The binder covers a patch of the mitochondrial 10 kDa heat shock protein where the N-terminal loop lies beside a group of strands. This surface is largely nonpolar, with charged side chains and backbone groups available for pairing.

Target: MAFRKFLPLFDRVLVERLMAETVTKGGIMLPEKSQGKVLQATVVAVGPGSMNQKGEVQPMSVKVGEKVLLPQYGGTKVVLEDKDYFLFRDADILGKYVD

Starting nanobody: QVQLVESGGGLVQAGGSLRLSCAASGLTSGITTMAWFRRAPGKEREFVAAISVYNDSTYYADSVKGRFTISRDHAKNTVSLQMNSLRPEDTAVYYCAAGVYFPLRVQVSESDYTYWGQGTRVTVSA

Predicted complex (target, then binder):
């Protein structure tokens, strides 16, 4: 089966959501719904940016490898190598974590 | 666009070491992979090493494994290639390359990379 590569277009950002922890370090199962709103993600691909009306490419607010906070709704699921990724517009990403 | 500038090439005796550096500038936010390729006289350009920006995972050609180390400086947006135990067959022009595609399954083909530096010459004398 041919390997697919993905490049977001314009101002789109592809992210990988952080996995919710389902088991505590003591072995206790966490409820799935308490973790169903994991909104932290890692940026895995970034589009080239969109043009404004003057023809200038607007710089993206995030870069590959950054940790971000996603909106509660929205995004488009993209399946690559049987794993789920999510595509958002740059402007819809709520913030990035700086360590 | 992205500009890649290599440095650190030169003449070294067999068994010696060199460190190559590659600085990336311009619209670098979409770079997912940085890599080194090399072209020996009379040969096609071949893969040497790559590092993923996403998670810092690395991959090496068999011919350099254990002798070369690729690393990144996140603050300076640079990638380096530490070359130890150099051999005359390591003589080549070394090129820095950067890719923008995802996912980052091992990318060893030239066609996987969008941006290229001009190259830095490494000569290893016997």
């Amino acid at each position: 089966m041919a390997f697919r590569k993905f490049l977001p277009l314009f101002d789109r950002v592809l992210v990988e959501r952080l996995m919710a922890e389902t088991v505590t370090k003591g072995g206790i199962m966490l409820p799935e719904k308490s973790q169903g709103k994991v909104l932290q993600a890692t940026v895995v691909a970034v589009g080239p940016g969109s043009m404004n009306q003057k023809g200038e490419v607007q710089p993206m607010s995030v870069k590959v490898g950054e940790k971000v906070l996603l909106p509660q709704y929205g995004g488009t699921k993209v399946v690559l190598e049987d794993k789920d990724y999510f595509l958002f517009r740059d402007a819809d990403i709520l913030g990035k974590y700086v360590d | 666009q992205v500009q890649l500038v290599e440095s650190g090439g030169g003449l070294v005796q067999a068994g010696g070491s060199l460190r190559l550096s590659c600085a990336a500038s311009g619209l670098t936010s979409g770079i997912t992979t940085m890599a080194w390729f090399r072209r020996a006289p009379g040969k096609e350009r071949e893969f040497v090493a790559a590092i993923s920006v996403y998670n810092d995972s690395t991959y090496y050609a068999d011919s350099v494994k254990g002798r070369f180390t690729i690393s990144r400086d996140h603050a300076k947006n640079t990638v380096s290639l530490q070359m130890n135990s150099l051999r005359p067959e390591d003589t080549a022009v070394y090129y820095c390359a950067a890719g923008v595609y995802f996912p980052l399954r091992v990318q060893v083909s030239e066609s996987d990379y969008t941006y290229w530096g001009q190259g830095t010459r490494v000569t290893v004398s016997a």

Structures and binding outcomes alike are predictions from modeled interfaces, not measurements. Numbering is sequential along each chain, and replacements always refer to the binder.

Initially, the binder's CDR1 and CDR2 loops meet the target around Val44 and Val64. CDR3 follows the N-terminal loop, placing Phe102 against target Val44, Leu80 and Tyr85. Each candidate is compared with the parent sequence, the best design so far, and its replacements carry forward only if it ranks higher.

## Candidate 1: positions 52 and 114

The predicted binding call for p.Ser52Leu in CDR2 with p.Thr114Ala in CDR3 is a gain, and both enter the parent sequence. Neither position touches the target steadily, before or after, so the benefit is presumably indirect. Thr32 gains contact with target Ala45, and Leu104 with target Glu81, while Tyr54 loses its hydrogen bond to target Glu16 and Arg105 leaves target Phe3.

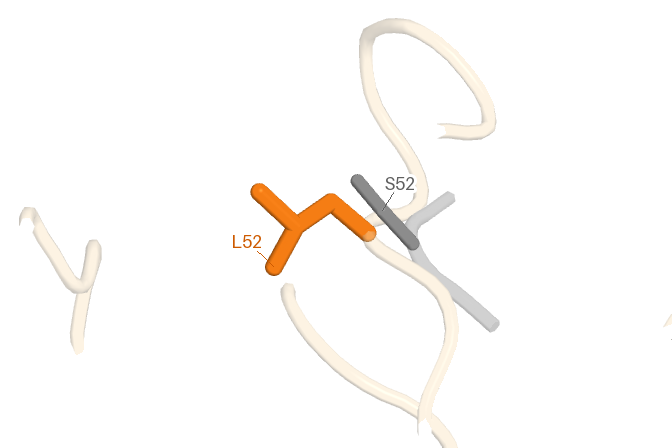
Replacement p.Ser52Leu, old side chain gray and new orange, with no target residues (blue in close-ups) near enough to draw. Here and below, any dashes link polar atoms that lie close in one sampled model; a bond that most other predictions lack is treated as absent in the text.

## Candidate 2: positions 32 and 53

What p.Thr32Tyr in CDR1 with p.Val53Leu in CDR2 produces is much weaker predicted binding. The original residues rest on target Ala45 and Val64, respectively, and the variant cannot be placed reliably. Enlarging both together may crowd this corner.

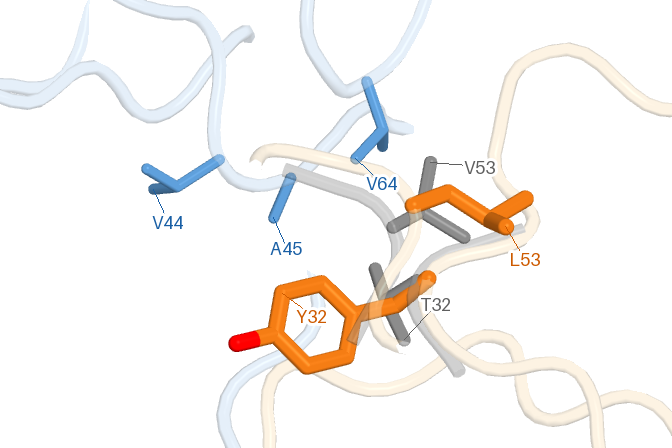
Replacements p.Thr32Tyr and p.Val53Leu beside target Val44, Ala45 and Val64.

## Candidate 3: positions 102 and 104

Following p.Phe102Trp and p.Leu104Trp in CDR3, the binder is expected to bind less tightly. Trp102 adds a hydrogen bond to target Tyr85 but loses target Leu80. Trp104 still touches target Glu81 but lacks leucine's backbone hydrogen bond to target Arg4. The larger rings may keep the loop from settling.

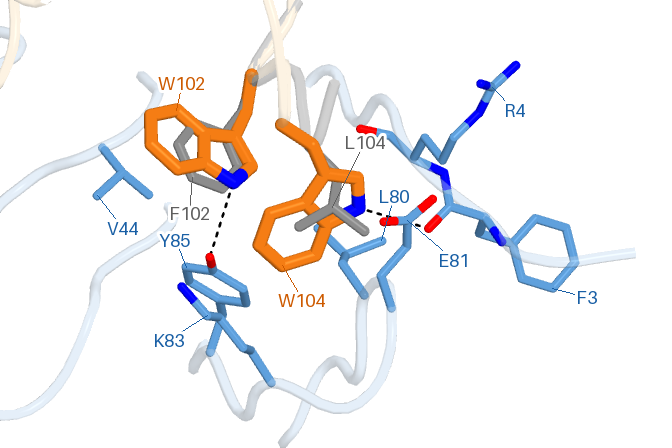
Replacements p.Phe102Trp and p.Leu104Trp with target Arg4, Leu80, Glu81 and Tyr85.

## Candidate 4: positions 102 and 104

The p.Phe102Leu, p.Leu104Gln variant is predicted to bind far worse. Leu102 keeps most of phenylalanine's partners but no longer reaches target Leu80. Gln104 adds contact with target Phe3 and Leu80 yet loses the backbone bond, and Arg105 loses its salt bridge to target Glu81. The new packing apparently cannot compensate.

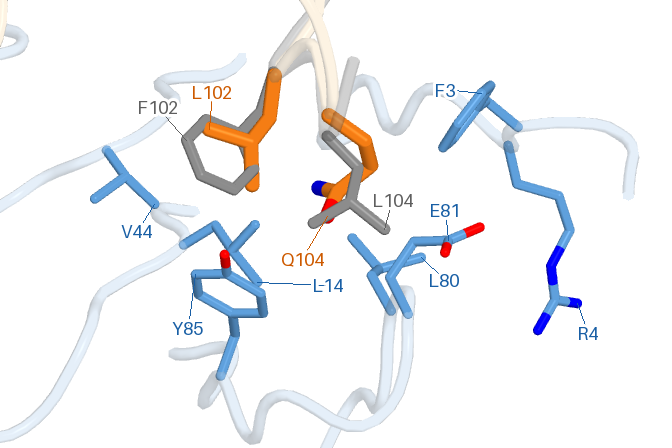
Replacements p.Phe102Leu and p.Leu104Gln with target Phe3, Arg4, Leu80 and Tyr85.

## Candidate 5: positions 29 and 104

As far as predicted binding goes, p.Ser29Asp in CDR1 with p.Leu104Asn is strongly detrimental. In the parent sequence, Ser29 touches target Lys63 and pairs with the backbone of target Val64, while Leu104 pairs with that of target Arg4. No dependable pose emerges, perhaps because two anchors change at once.

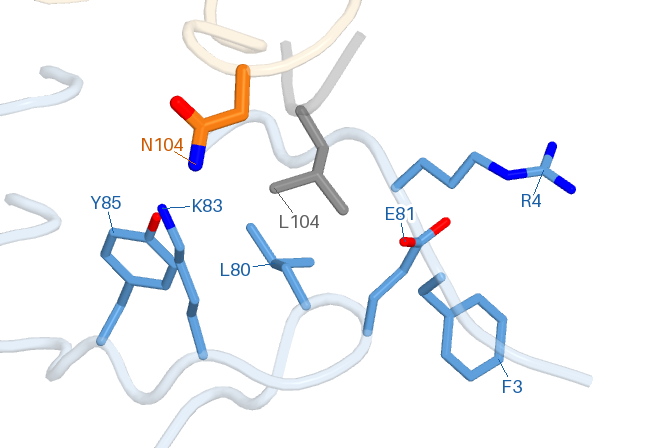
Replacement p.Leu104Asn, overlaid on the parent pose, near target Arg4 and Glu81.

## Candidate 6: positions 32 and 53

The computed call for p.Thr32Trp with p.Val53Tyr is a large loss. Two aromatic rings replace compact side chains against target Ala45 and Val64. The model finds no convincing placement, plausibly for lack of room.

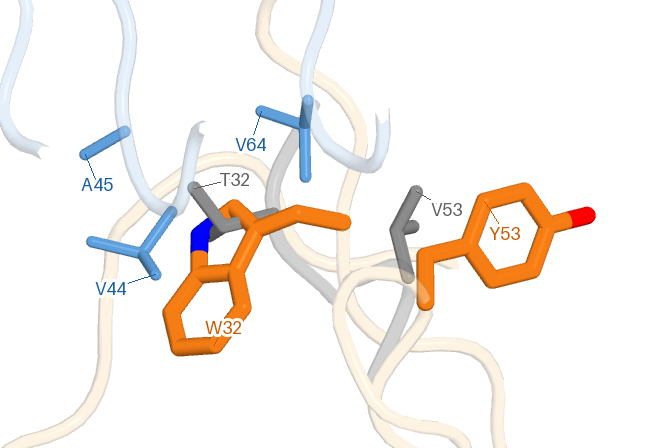
Replacements p.Thr32Trp and p.Val53Tyr beside target Val44, Ala45 and Val64.

## Candidate 7: positions 53 and 108

Pairing p.Val53Ser with p.Val108Thr in CDR3 produces weaker predicted binding. Position 108 has no stable target contact either way. Ser53 still meets target Val64, but Thr32 leaves target Ala45. Serine offers less nonpolar surface than valine, which may loosen the local fit.

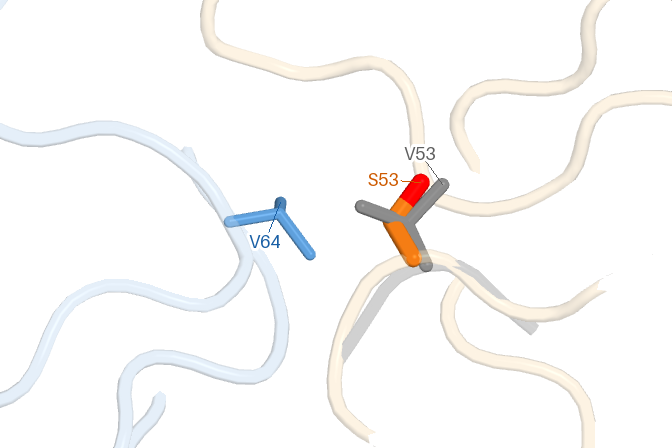
Replacement p.Val53Ser beside target Val64.

## Candidate 8: positions 32 and 53

Following p.Thr32Ile and p.Val53Leu, the binder is expected to bind about as tightly as the parent sequence, which stays in place. Position 32 moves from target Ala45 to Val64, which Leu53 vacates. Elsewhere, contacts come and go, with Tyr54 trading target Val44 for Gly65. The exchanges seem to cancel.

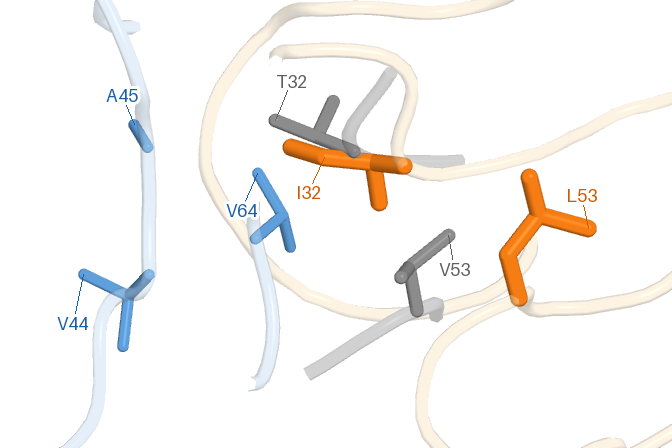
Replacements p.Thr32Ile and p.Val53Leu beside target Val44, Ala45 and Val64.

## Candidate 9: positions 31 and 54

The variant with p.Ile31Trp in CDR1 and p.Tyr54Asp in CDR2 binds far worse in the model, with no trustworthy pose. Ile31 only grazes target Val64, whereas Tyr54 lies on target Thr42 and Val44. A short, charged aspartate probably suits that surface poorly, though tryptophan's bulk may also contribute.

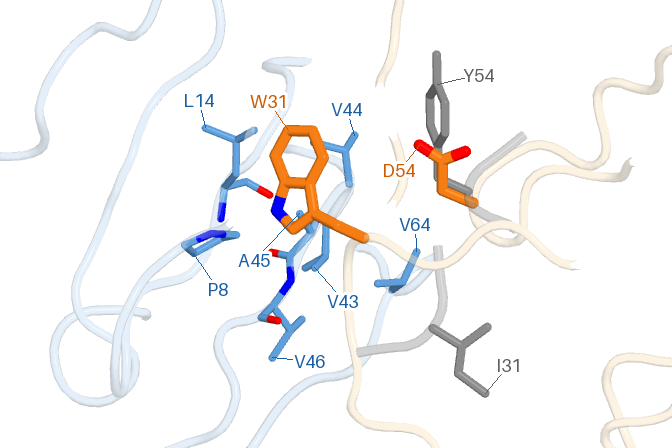
Replacements p.Ile31Trp and p.Tyr54Asp, overlaid on the parent pose, near target Val44 and Val64.

## Candidate 10: positions 32 and 104

For modeled binding, p.Thr32Val with p.Leu104Asn is highly detrimental. Val32 touches target Val64 instead of Ala45. Asn104 loses both leucine's packing on target Glu81 and its backbone bond to target Arg4, suggesting that a small polar residue fails to hold this stretch down.

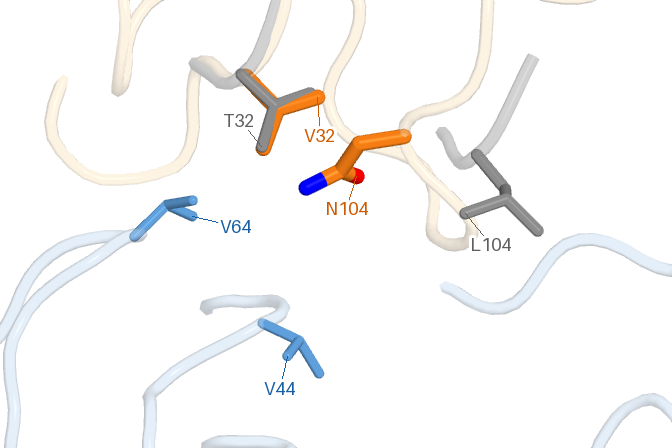
Replacements p.Thr32Val and p.Leu104Asn, with the parent overlaid on the new pose, and target Val44 and Val64.

## Candidate 11: positions 32 and 101

The predicted call for p.Thr32Tyr with p.Tyr101Phe in CDR3 is a gain, and both join the parent sequence. Tyr32 keeps target Ala45, adds target Val64 and hydrogen-bonds to the backbone of target Val46, so its ring and hydroxyl both find partners. Phe101 retains target Leu7 and adds target Lys5, whose long aliphatic stem can suit a ring.

Tyr54 also gains hydrogen bonds to target Glu16 and Lys83, although Ser29 loses its contacts and Phe102 leaves target Leu80. The contrast with candidate 2 suggests that Tyr32 depends on its surroundings, perhaps needing the smaller Val53 nearby.

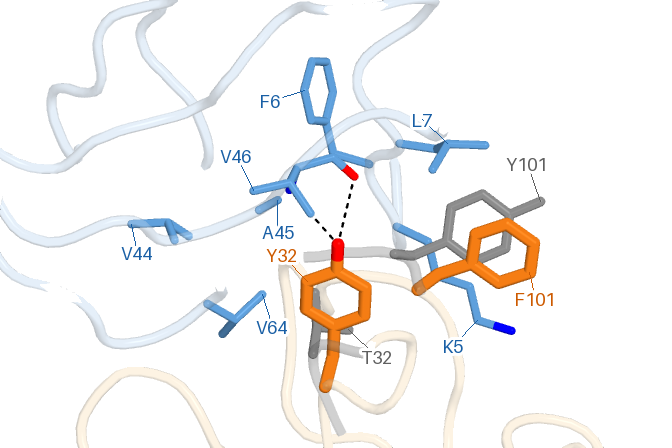
Replacements p.Thr32Tyr and p.Tyr101Phe with target Lys5, Leu7, Ala45, Val46 and Val64.

## Candidate 12: positions 99 and 101

What p.Gly99Asp with p.Phe101Tyr produces is much weaker computed binding. Position 99 in CDR3 makes no lasting contact in either form, and Tyr101 keeps target Lys5 but loses target Leu7. The pose shifts, breaking hydrogen bonds from Tyr32, Tyr54 and Phe102 to target Val46, Lys83 and Phe6. Since earlier parents accommodate Tyr101, losing glycine may be what disturbs the loop.

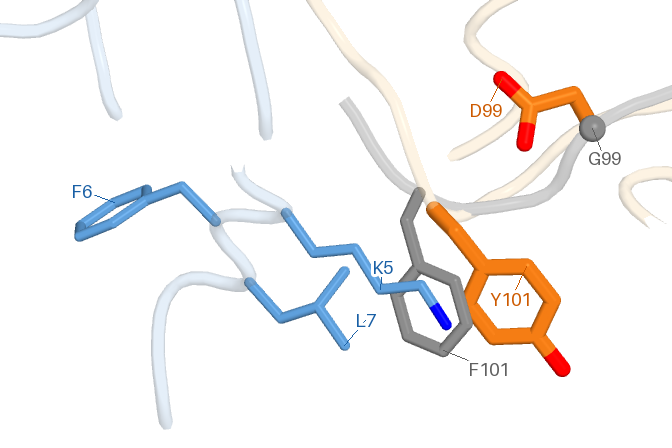
Replacements p.Gly99Asp and p.Phe101Tyr near target Lys5, Phe6 and Leu7.

## Candidate 13: positions 105 and 108

Following p.Arg105Glu and p.Val108Thr in CDR3, the binder is predicted to bind less tightly. Arg105 touches target Ala2 and forms a salt bridge with target Glu81; Glu105 pairs with target Arg4 instead. Position 108 still has no steady contact, so the new charge pair may be a poorer substitute.

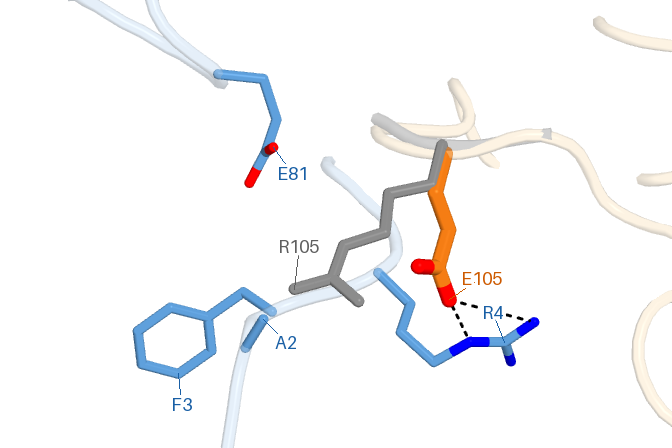
Replacement p.Arg105Glu with target Ala2, Arg4 and Glu81.

## Candidate 14: positions 100 and 103

The p.Val100Arg, p.Pro103Gly variant is expected to bind far worse, and its pose is uncertain. Contacts explain little: Val100 has no steady partner, and Pro103 merely brushes target Arg4 and Lys5. Glycine may make CDR3 too flexible, or arginine may be unwelcome near these positive charges.

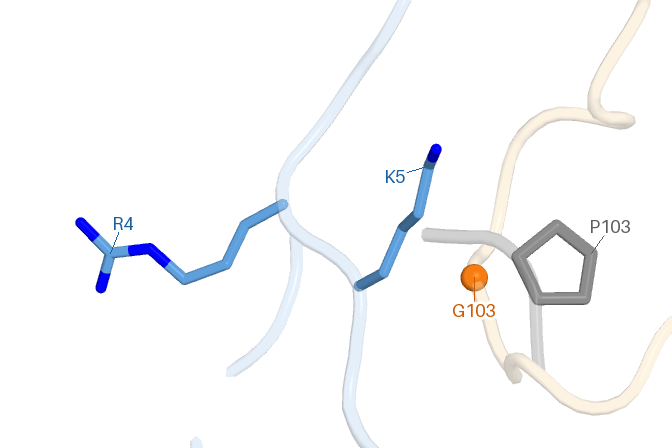
Replacement p.Pro103Gly near target Arg4 and Lys5.

## Candidate 15: positions 101 and 105

As far as computed binding goes, p.Phe101Tyr with p.Arg105Glu is detrimental. Tyr101 preserves the contacts with target Lys5 and Leu7, while Glu105 again exchanges target Glu81 for Arg4. The charge reversal shared with candidate 13 is the likelier cause, though it is never tested alone.

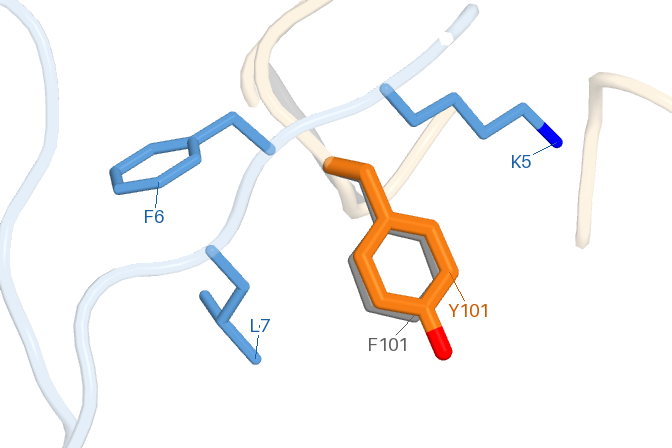
Replacement p.Phe101Tyr beside target Lys5, Phe6 and Leu7.

## Candidate 16: positions 102 and 105

The modeled call for p.Phe102Trp with p.Arg105Ser is a large loss, without a reliable pose. Phe102 sits against target Leu14, Val44 and Tyr85, where tryptophan may fit less comfortably. Uncharged serine also cannot replace arginine's salt bridge to target Glu81.

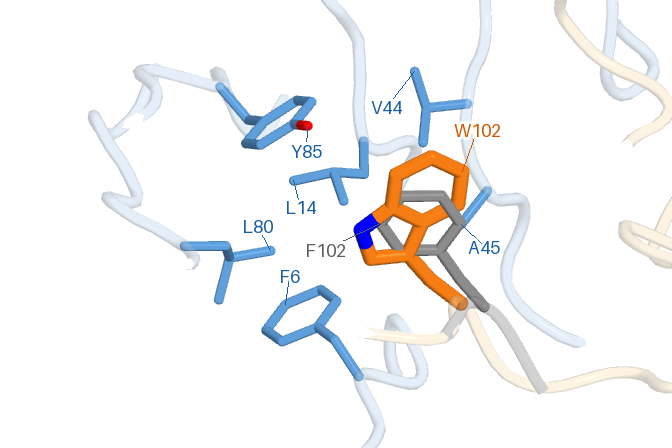
Replacement p.Phe102Trp among target Phe6, Leu14, Val44 and Tyr85.

## Candidate 17: positions 54 and 104

Combining p.Tyr54Leu and p.Leu104Asn produces much weaker predicted binding and no clear placement. Leucine cannot make Tyr54's hydrogen bonds to target Glu16 and Lys83. Leu104 now nestles against target Phe3 through Phe6 and Leu80, packing that asparagine is unlikely to reproduce.

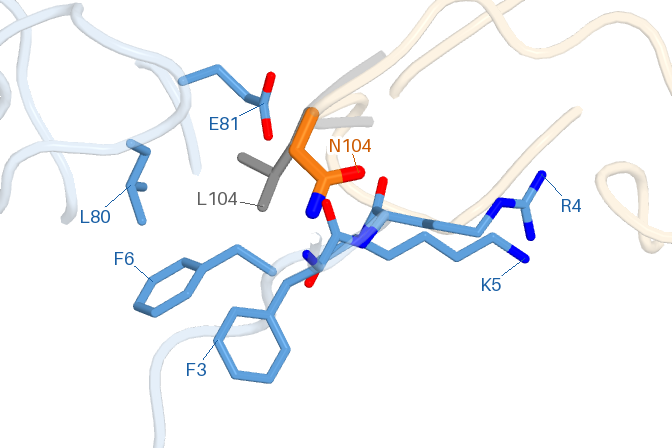
Replacement p.Leu104Asn, overlaid on the parent pose, with target Phe3 through Phe6 and Leu80.

## Candidate 18: positions 54 and 104

Following p.Tyr54Phe and p.Leu104Tyr, the binder is expected to bind far less tightly, and its position is unresolved. Phe54 lacks the hydroxyl that engages target Glu16 and Lys83, while Tyr104 may be too large for leucine's place beside the target's N-terminal loop.

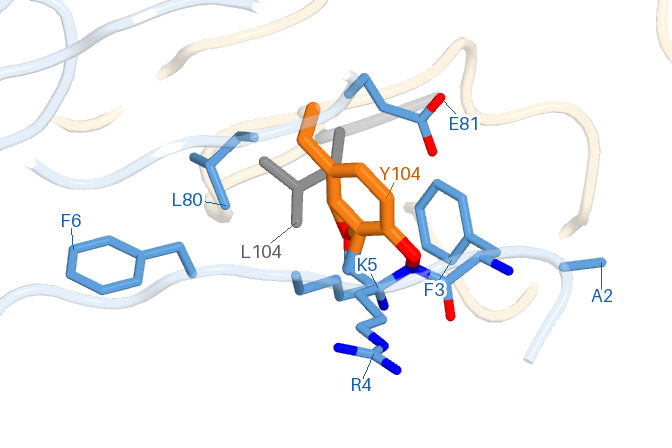
Replacement p.Leu104Tyr with target Ala2 through Phe6, Leu80 and Glu81.

## Candidate 19: positions 54 and 104

The p.Tyr54Ile, p.Leu104Phe variant is computed to bind far worse. Ile54 rests on target Thr42 and Val44 without tyrosine's hydrogen bonds, and Phe104 holds none of leucine's contacts. Tyr32 also loses target Ala45 and Val46, though Ser29 regains its partners. Nonpolar character alone appears insufficient.

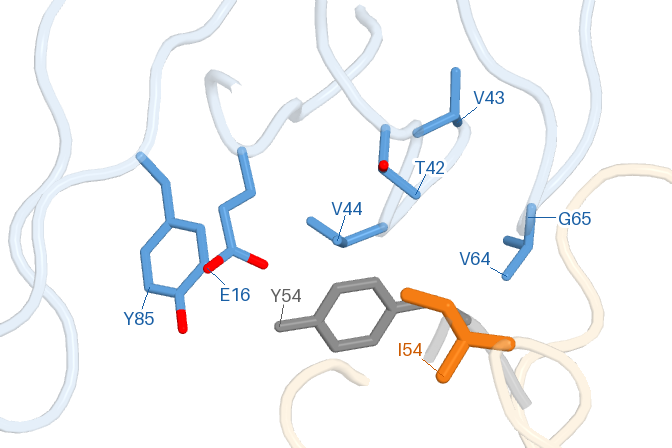
Replacement p.Tyr54Ile near target Glu16, Thr42 and Val44.

## What this target wants

Candidate 11 is the best overall. It carries p.Thr32Tyr, p.Ser52Leu, p.Tyr101Phe and p.Thr114Ala, has a confidently modeled interface, and is predicted to bind far better than the start.

Final sequence: QVQLVESGGGLVQAGGSLRLSCAASGLTSGIYTMAWFRRAPGKEREFVAAILVYNDSTYYADSVKGRFTISRDHAKNTVSLQMNSLRPEDTAVYYCAAGVFFPLRVQVSESDYAYWGQGTRVTVSA

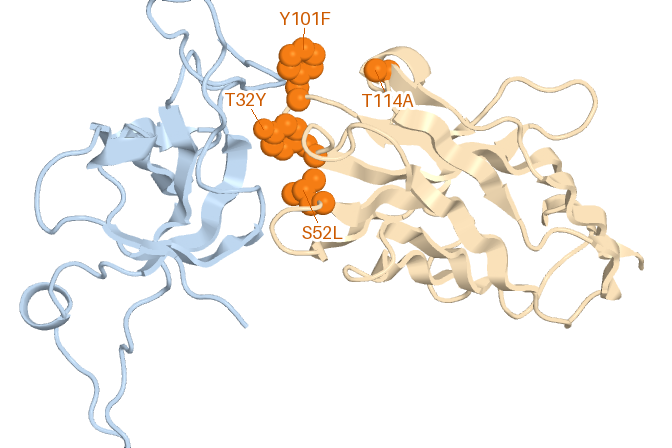
The final complex, target pale blue and binder pale orange, with side chains that differ from the start as orange spheres.

Because replacements come in pairs, individual preferences are inferences. In CDR3, the predictions favor a ring at 101 against target Lys5 and Leu7, phenylalanine at 102 on the nonpolar patch, and leucine at 104. The last two also form backbone bonds to target Phe6 and Arg4. Complementary charges flank them: Arg105 meets target Glu81, and Asp112 meets target Arg4 and Lys5.

Over the strands, the predictions favor tyrosines at 32 and 54, which combine packing with hydrogen bonding, and a compact nonpolar residue at 53. They argue against enlarging 53 alongside an aromatic 32, resizing 102, putting polar or aromatic residues at 104, or removing the positive charge at 105. They also favor keeping Gly99, Val100 and Pro103, which make little contact but may shape the loop.